Q: The target is a ParE-like toxin domain protein from a bacterial type II toxin-antitoxin system.

Target sequence: MKIFQMMRFKNYAKKLPRHFQQVVLDAVEDIMANPDAGELKKGDLAGFRVHKFTMGRQLILMAYKVENDSLVLYQAGPHENFYKNLKRYLKEIGG

Starting minibinder: MEIEIIEEGDNRIILIVTYGEDPKEASEIFQWAFMFAINNDYMIYIEFYDDEKKIKFIFIKEKQ

Predicted complex (target, then binder):
Amino acid sequence: MKIFQMMRFKNYAKKLPRHFQQVVLDAVEDIMANPDAGELKKGDLAGFRVHKFTMGRQLILMAYKVENDSLVLYQAGPHENFYKNLKRYLKEIGG
Amino acid sequence: MEIEIIEEGDNRIILIVTYGEDPKEASEIFQWAFMFAINNDYMIYIEFYDDEKKIKFIFIKEKQ
Repeated sequence: MKIFQMMRFKNYAKKLPRHFQQVVLDAVEDIMANPDAGELKKGDLAGFRVHKFTMGRQLILMAYKVENDSLVLYQAGPHENFYKNLKRYLKEIGG
Repeated sequence: MEIEIIEEGDNRIILIVTYGEDPKEASEIFQWAFMFAINNDYMIYIEFYDDEKKIKFIFIKEKQ
């Protein structure tokens, strides 16, 4: 299995306190153990899966793709505007 | 646990870790390397070679 991170995912994680960074990485390991468990998206986000987890008192979403033997981490953040932000990001990185 | 480090120029570090029989060791190395990359402005690429009990990390310095 190969793991890649996109810039937006790294920038989100960098802003977190270390103990919350660990929560995010625990979620990444959960995805690695079962990549097909995330909700498969359709339409404009076809091919993306979304994993949900709790960080502190917030529900956090993580958007990722599984392509061949690769796991690509695109975005993590709260549910508010999550999909709008993801769609905007995808236009920015290569449309 | 065995560790090999290869520095390629000023923007790329390759870390090859051979882990032992404890599966928690692989998880701890994975999280440490990922957090190291995040907190030092590296992009990270990770490849698992389960048959050899190896994890290859490539740390790439973000430019600009």

All structures and binding outcomes here are computed predictions, not measurements.

Trial 1 makes binder changes Y45→M and E62→R. Strand residue Y45 lies against target K2 and F4, and loop residue E62 against target M7. What happens?

A: The pair is expected to hurt. R62 still touches target M7, while M45 keeps F4 but loses K2. The broad tyrosine ring may cover this strand better.

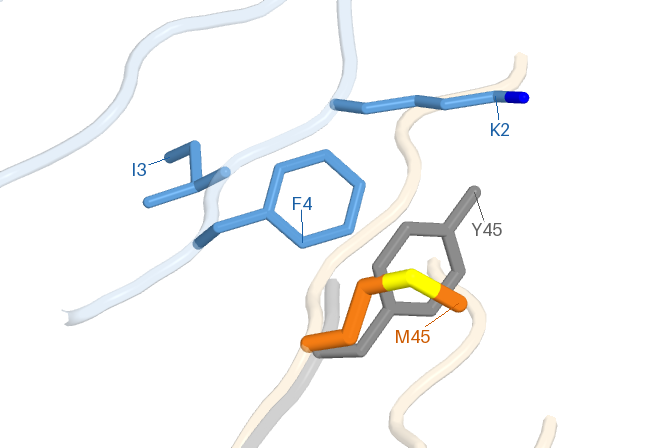
Y45→M, with the old side chain gray, the new one orange and target K2, I3 and F4 blue. Here and below, any dashes link polar atoms that lie close in one sampled model; some don't hold up in repeat predictions, and the text doesn't count them.

Q: Trial 2 combines Y45→I with I44→Y, where the isoleucine rests on target Q5. How does it fare?

A: The calculation strongly disfavors it. Y44 retains target Q5, but I45 misses K2, and binder F34 loses target Q5 and L73. The strand changes may disturb how the binder's helix sits.

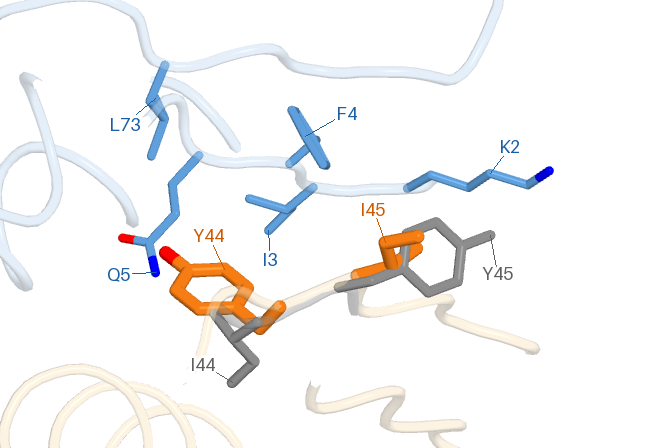
I44→Y and Y45→I beside target K2, F4, Q5 and L73.

Q: What about I38→A with E62→I in trial 3? Helix residue I38 touches target A13 and K14, and E62 touches M7.

A: The predicted effect is strongly negative. No reliable bound arrangement emerges, so lost packing from the small alanine is only a possible cause.

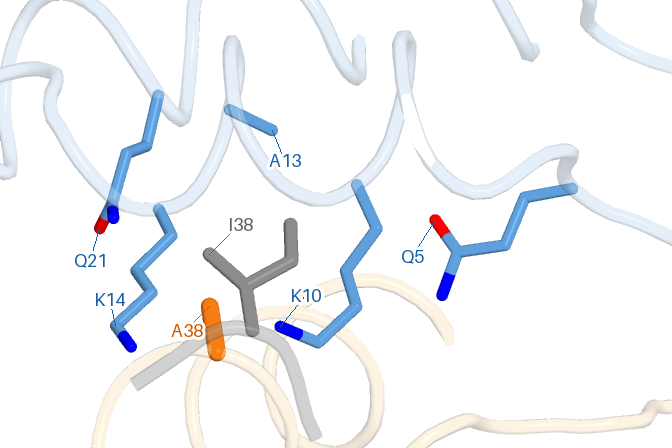
I38→A near target A13, K14 and Q21.

Q: Trial 4 tries I38→W at that same site, plus I46→V. I46 meets target I3 through packing and a backbone hydrogen bond. What is the result?

A: This is expected to help, and both changes enter the baseline. V46 preserves those contacts. W38 keeps target A13 and K14, reaches Q21 and L25, and hydrogen-bonds to Q5. Its large ring, with an NH donor, plausibly suits this partly polar site, though neither change is tested alone.

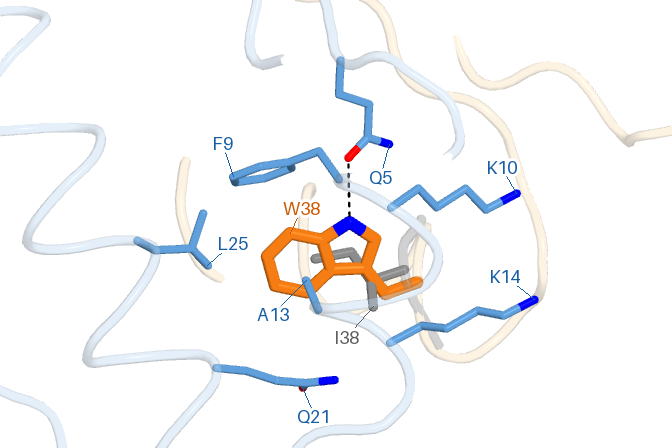
I38→W among target Q5, A13, K14, Q21 and L25.

Q: Trial 5 makes E47→A and F48→L. E47 leans on target K2, while F48 touches target M32 and bonds to M1 through the backbone. Does it matter?

A: The predicted effect is about neutral, so the baseline stays. A47 only grazes the target, and L48 keeps the backbone bond while trading target M32 for I3. Neither original side chain seems essential.

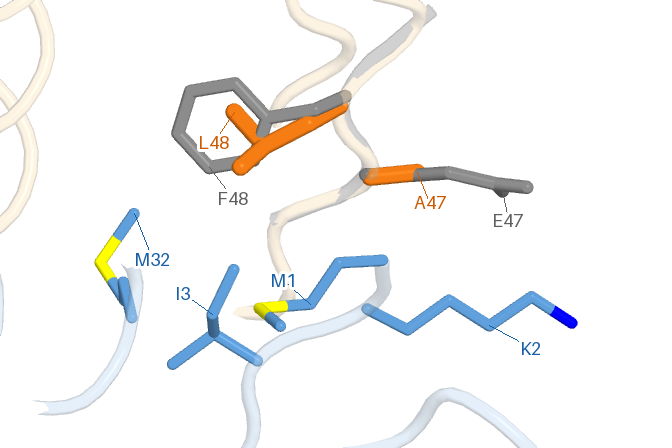
E47→A and F48→L with target M1, K2, I3 and M32.

Q: Trial 6 brings F30→Y and Q31→V to the helix. F30 sits against target V28, E29 and M32; Q31 touches L25 and hydrogen-bonds to D26 and E29. What follows?

A: The calculation disfavors them. Y30 bonds to the backbone of target L25 but loses V28, and V31 keeps only L25. Losing glutamine's bonds to the acidic residues probably contributes.

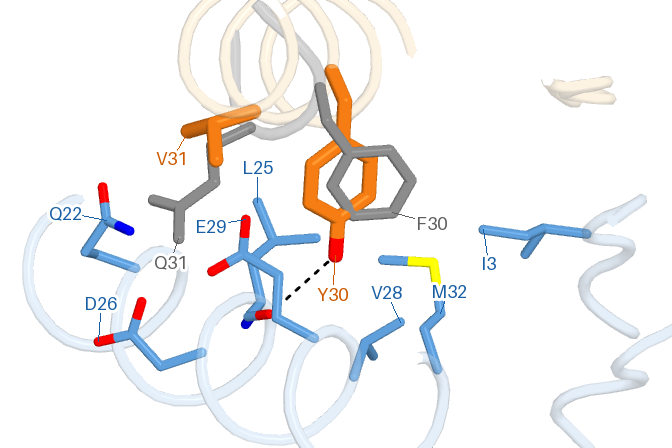
F30→Y and Q31→V facing target L25, D26, V28, E29 and M32.

Q: In trial 7, W38→M replaces the ring bonded to target Q5, and V46→L alters the residue paired with target I3. How do they compare?

A: They are expected to hurt considerably. L46 keeps its contacts, and M38 touches target A13, K14, Q21 and L25 without bonding to Q5. That suggests reach alone cannot replace a rigid ring and its donor, although L46 may share the blame.

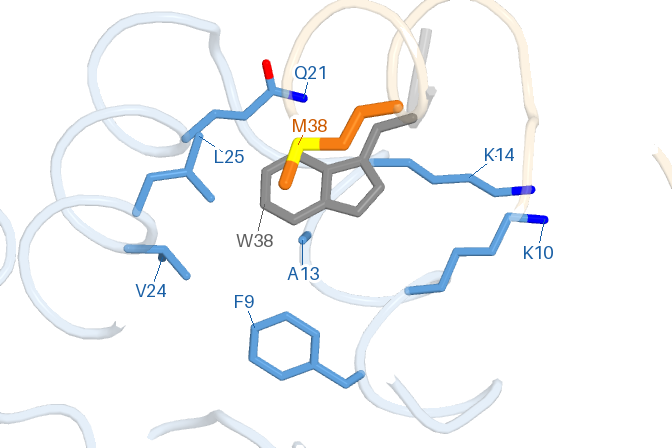
W38→M amid target A13, K14, Q21 and L25.

Q: Trial 8 pairs F34→Q with E62→K. Helix residue F34 now contacts target I3 and L25, while E62 only brushes M7. What is predicted?

A: A large negative effect. The binder cannot be placed with confidence, leaving no contacts to explain it.

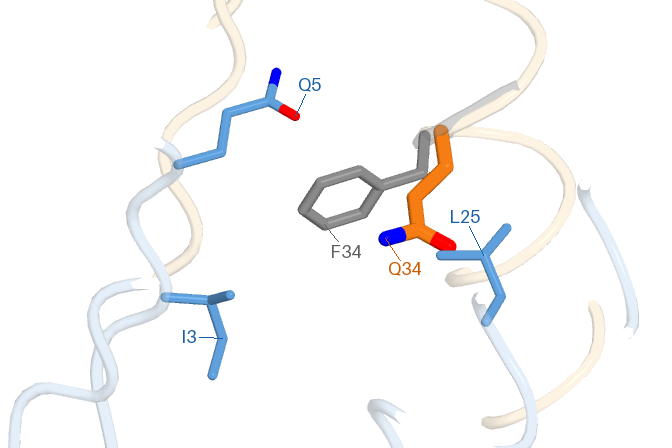
F34→Q laid onto the baseline pose, near target I3, Q5 and L25.

Q: Trial 9 uses F30→W and Y45→W, enlarging the rings that sit on target V28, E29 and M32 and on K2 and F4, respectively. How does that go?

A: It is disfavored by the calculation. W30 adds target L25, but W45 loses K2. Binder Q31 switches a bond from target D26 to Q22, and V46 stops packing against target I3. The extra bulk may displace its neighbors.

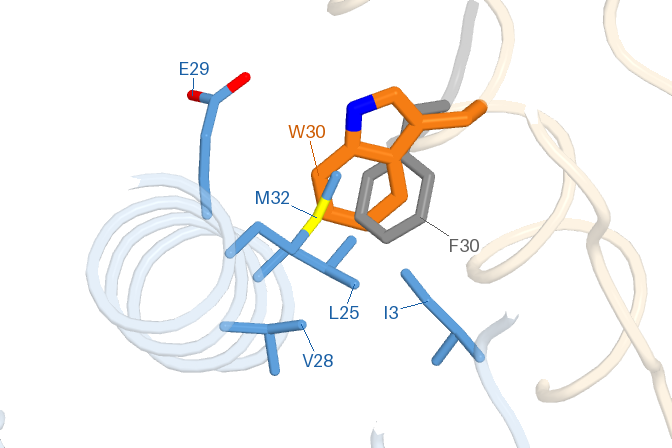
F30→W beside target L25, V28, E29 and M32.

Q: And N39→R with Y42→N in trial 10? N39 skims target Q21, and loop residue Y42 has a backbone hydrogen bond to target K10.

A: Little difference is expected, and neither change is kept. R39 lies near the similarly positive target R18, while N42 makes only faint contact with Q5 and K10. These contacts don't explain the lack of a penalty.

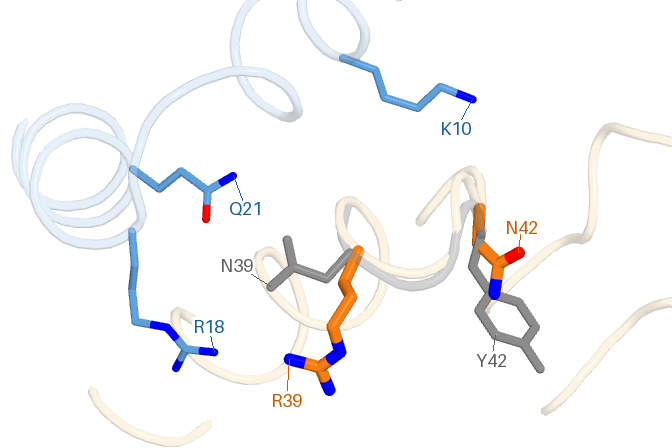
N39→R and Y42→N near target K10, R18 and Q21.

Q: Trial 11 joins F30→Y, at the target's V28, E29 and M32 patch, with F34→L, at its I3 and L25. What comes of it?

A: The calculation heavily disfavors the pair. Y30 hydrogen-bonds to target E29 but again loses V28, and L34 holds only L25. The new bond may not repay the lost nonpolar packing.

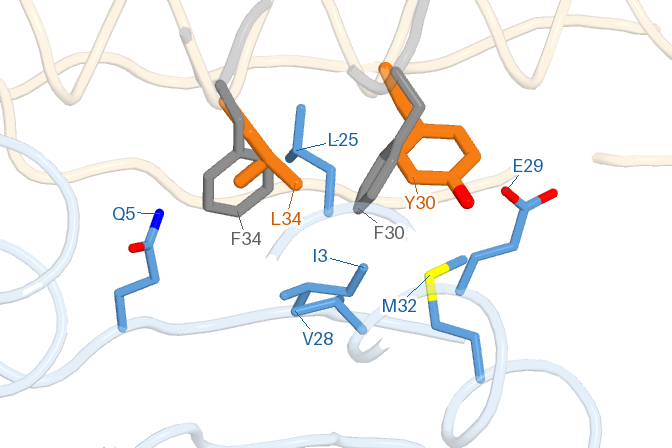
F30→Y and F34→L with target I3, L25, V28, E29 and M32.

Q: Trial 12 makes F34→N and F48→L. The old rings touch target I3 and L25, and target M32, respectively. What is the outcome?

A: The predicted effect is positive, and both join the baseline. N34 keeps target L25 and hydrogen-bonds to Q5, which binder W38 now also packs against. L48 retains its backbone bond and touches target I3. Since F48→L was part of a neutral pair earlier, a short amide fitting Q5 is a plausible explanation, but the changes may work together.

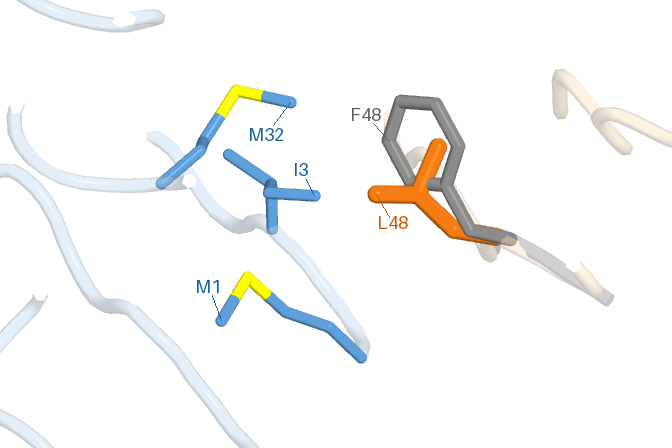
F48→L beside target M1, I3 and M32.

Q: Trial 13 tries D41→I and I44→F. Loop residue D41 forms a salt bridge with target K14, and I44 lightly contacts I3 and Q5. How does it fare?

A: It is expected to hurt badly, and no dependable pose results. Isoleucine cannot form the salt bridge, and a ring at 44 might strain the binder's fold.

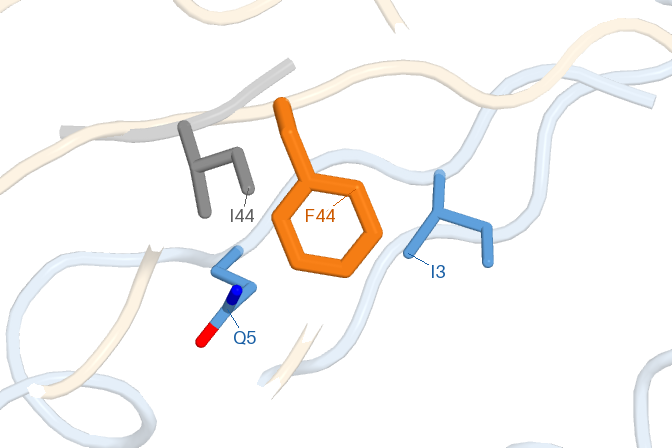
I44→F near target I3 and Q5.

Q: What of Y42→I and I44→M in trial 14? Y42 now just grazes target K10, much as I44 grazes I3 and Q5.

A: They are strongly disfavored by the calculation. Neither new residue contacts the target consistently, and binder Q31 loses its bond to target E29. The cause may be indirect, through the binder's own packing.

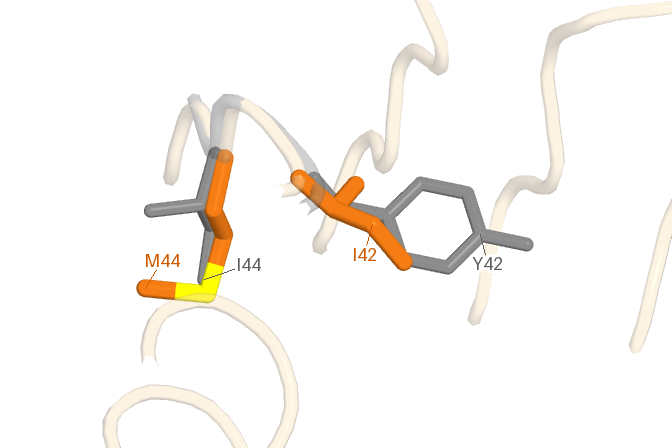
Y42→I and I44→M, with the old binder laid onto the new pose and no target residue close enough to draw.

Q: Trial 15 combines Y42→F, at that light contact with target K10, and E47→V, where glutamate rests on target K2. What happens?

A: The predicted effect is sharply negative. The binder's placement is uncertain, so contacts offer no explanation.

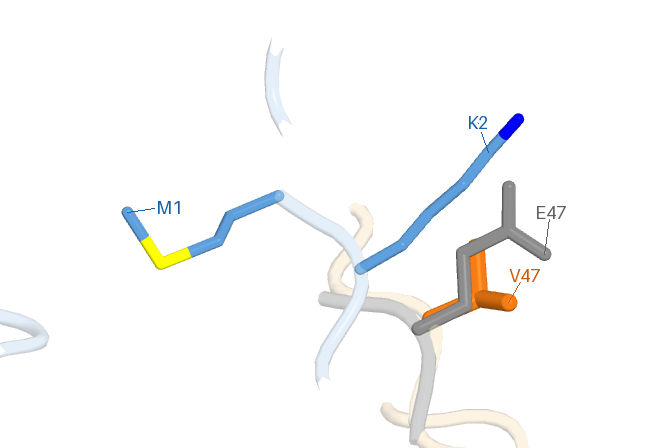
E47→V laid onto the baseline pose, beside target M1 and K2.

Q: Trial 16 makes L48→K and E62→Q. L48 touches target I3 and bonds to M1's backbone, while E62 hardly reaches M7. Any effect?

A: The calculation is roughly indifferent, so the baseline stands. K48 loses target I3 but keeps the backbone bond, which may matter more here. Q62 remains peripheral.

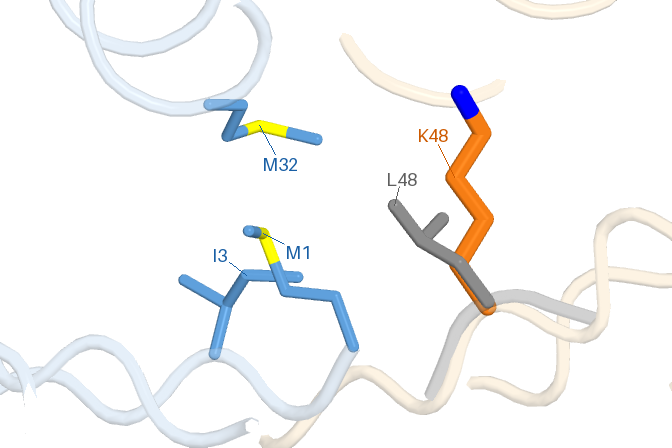
L48→K near target M1, I3 and M32.

Q: Which design is best overall?

A: The one from trial 12, carrying F34→N, I38→W, I46→V and F48→L. The calculation favors it greatly over the start and models its interface confidently.

Its sequence: MEIEIIEEGDNRIILIVTYGEDPKEASEIFQWANMFAWNNDYMIYVELYDDEKKIKFIFIKEKQ

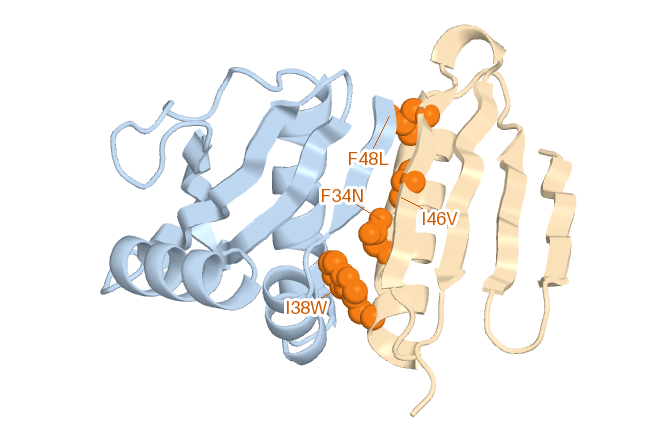
The whole final complex, with the target pale blue, the binder pale orange and side chains that differ from the start as orange spheres.

Q: What does this target want from a binder?

A: The predictions favor a helix mixing nonpolar packing with well-placed hydrogen bonds. Binder F30 covers target V28 and M32, while binder S27 and Q31 bond to target E29, and Q31 also to D26. A short amide at 34 and tryptophan at 38 share target Q5 and L25, and an acidic loop residue at 41 meets target K14. Alongside, a strand pairs with the target's backbone through positions 46 and 48, with tyrosine at 45 covering target K2 and F4. Position 48 tolerates varied side chains.

Because changes come in pairs, individual blame is tentative. Still, the predictions disfavor designs that enlarge F30, remove Q31's amide or D41's charge, put glutamine or leucine at 34, shrink residue 38, put isoleucine or phenylalanine at 42, or replace I44 or Y45.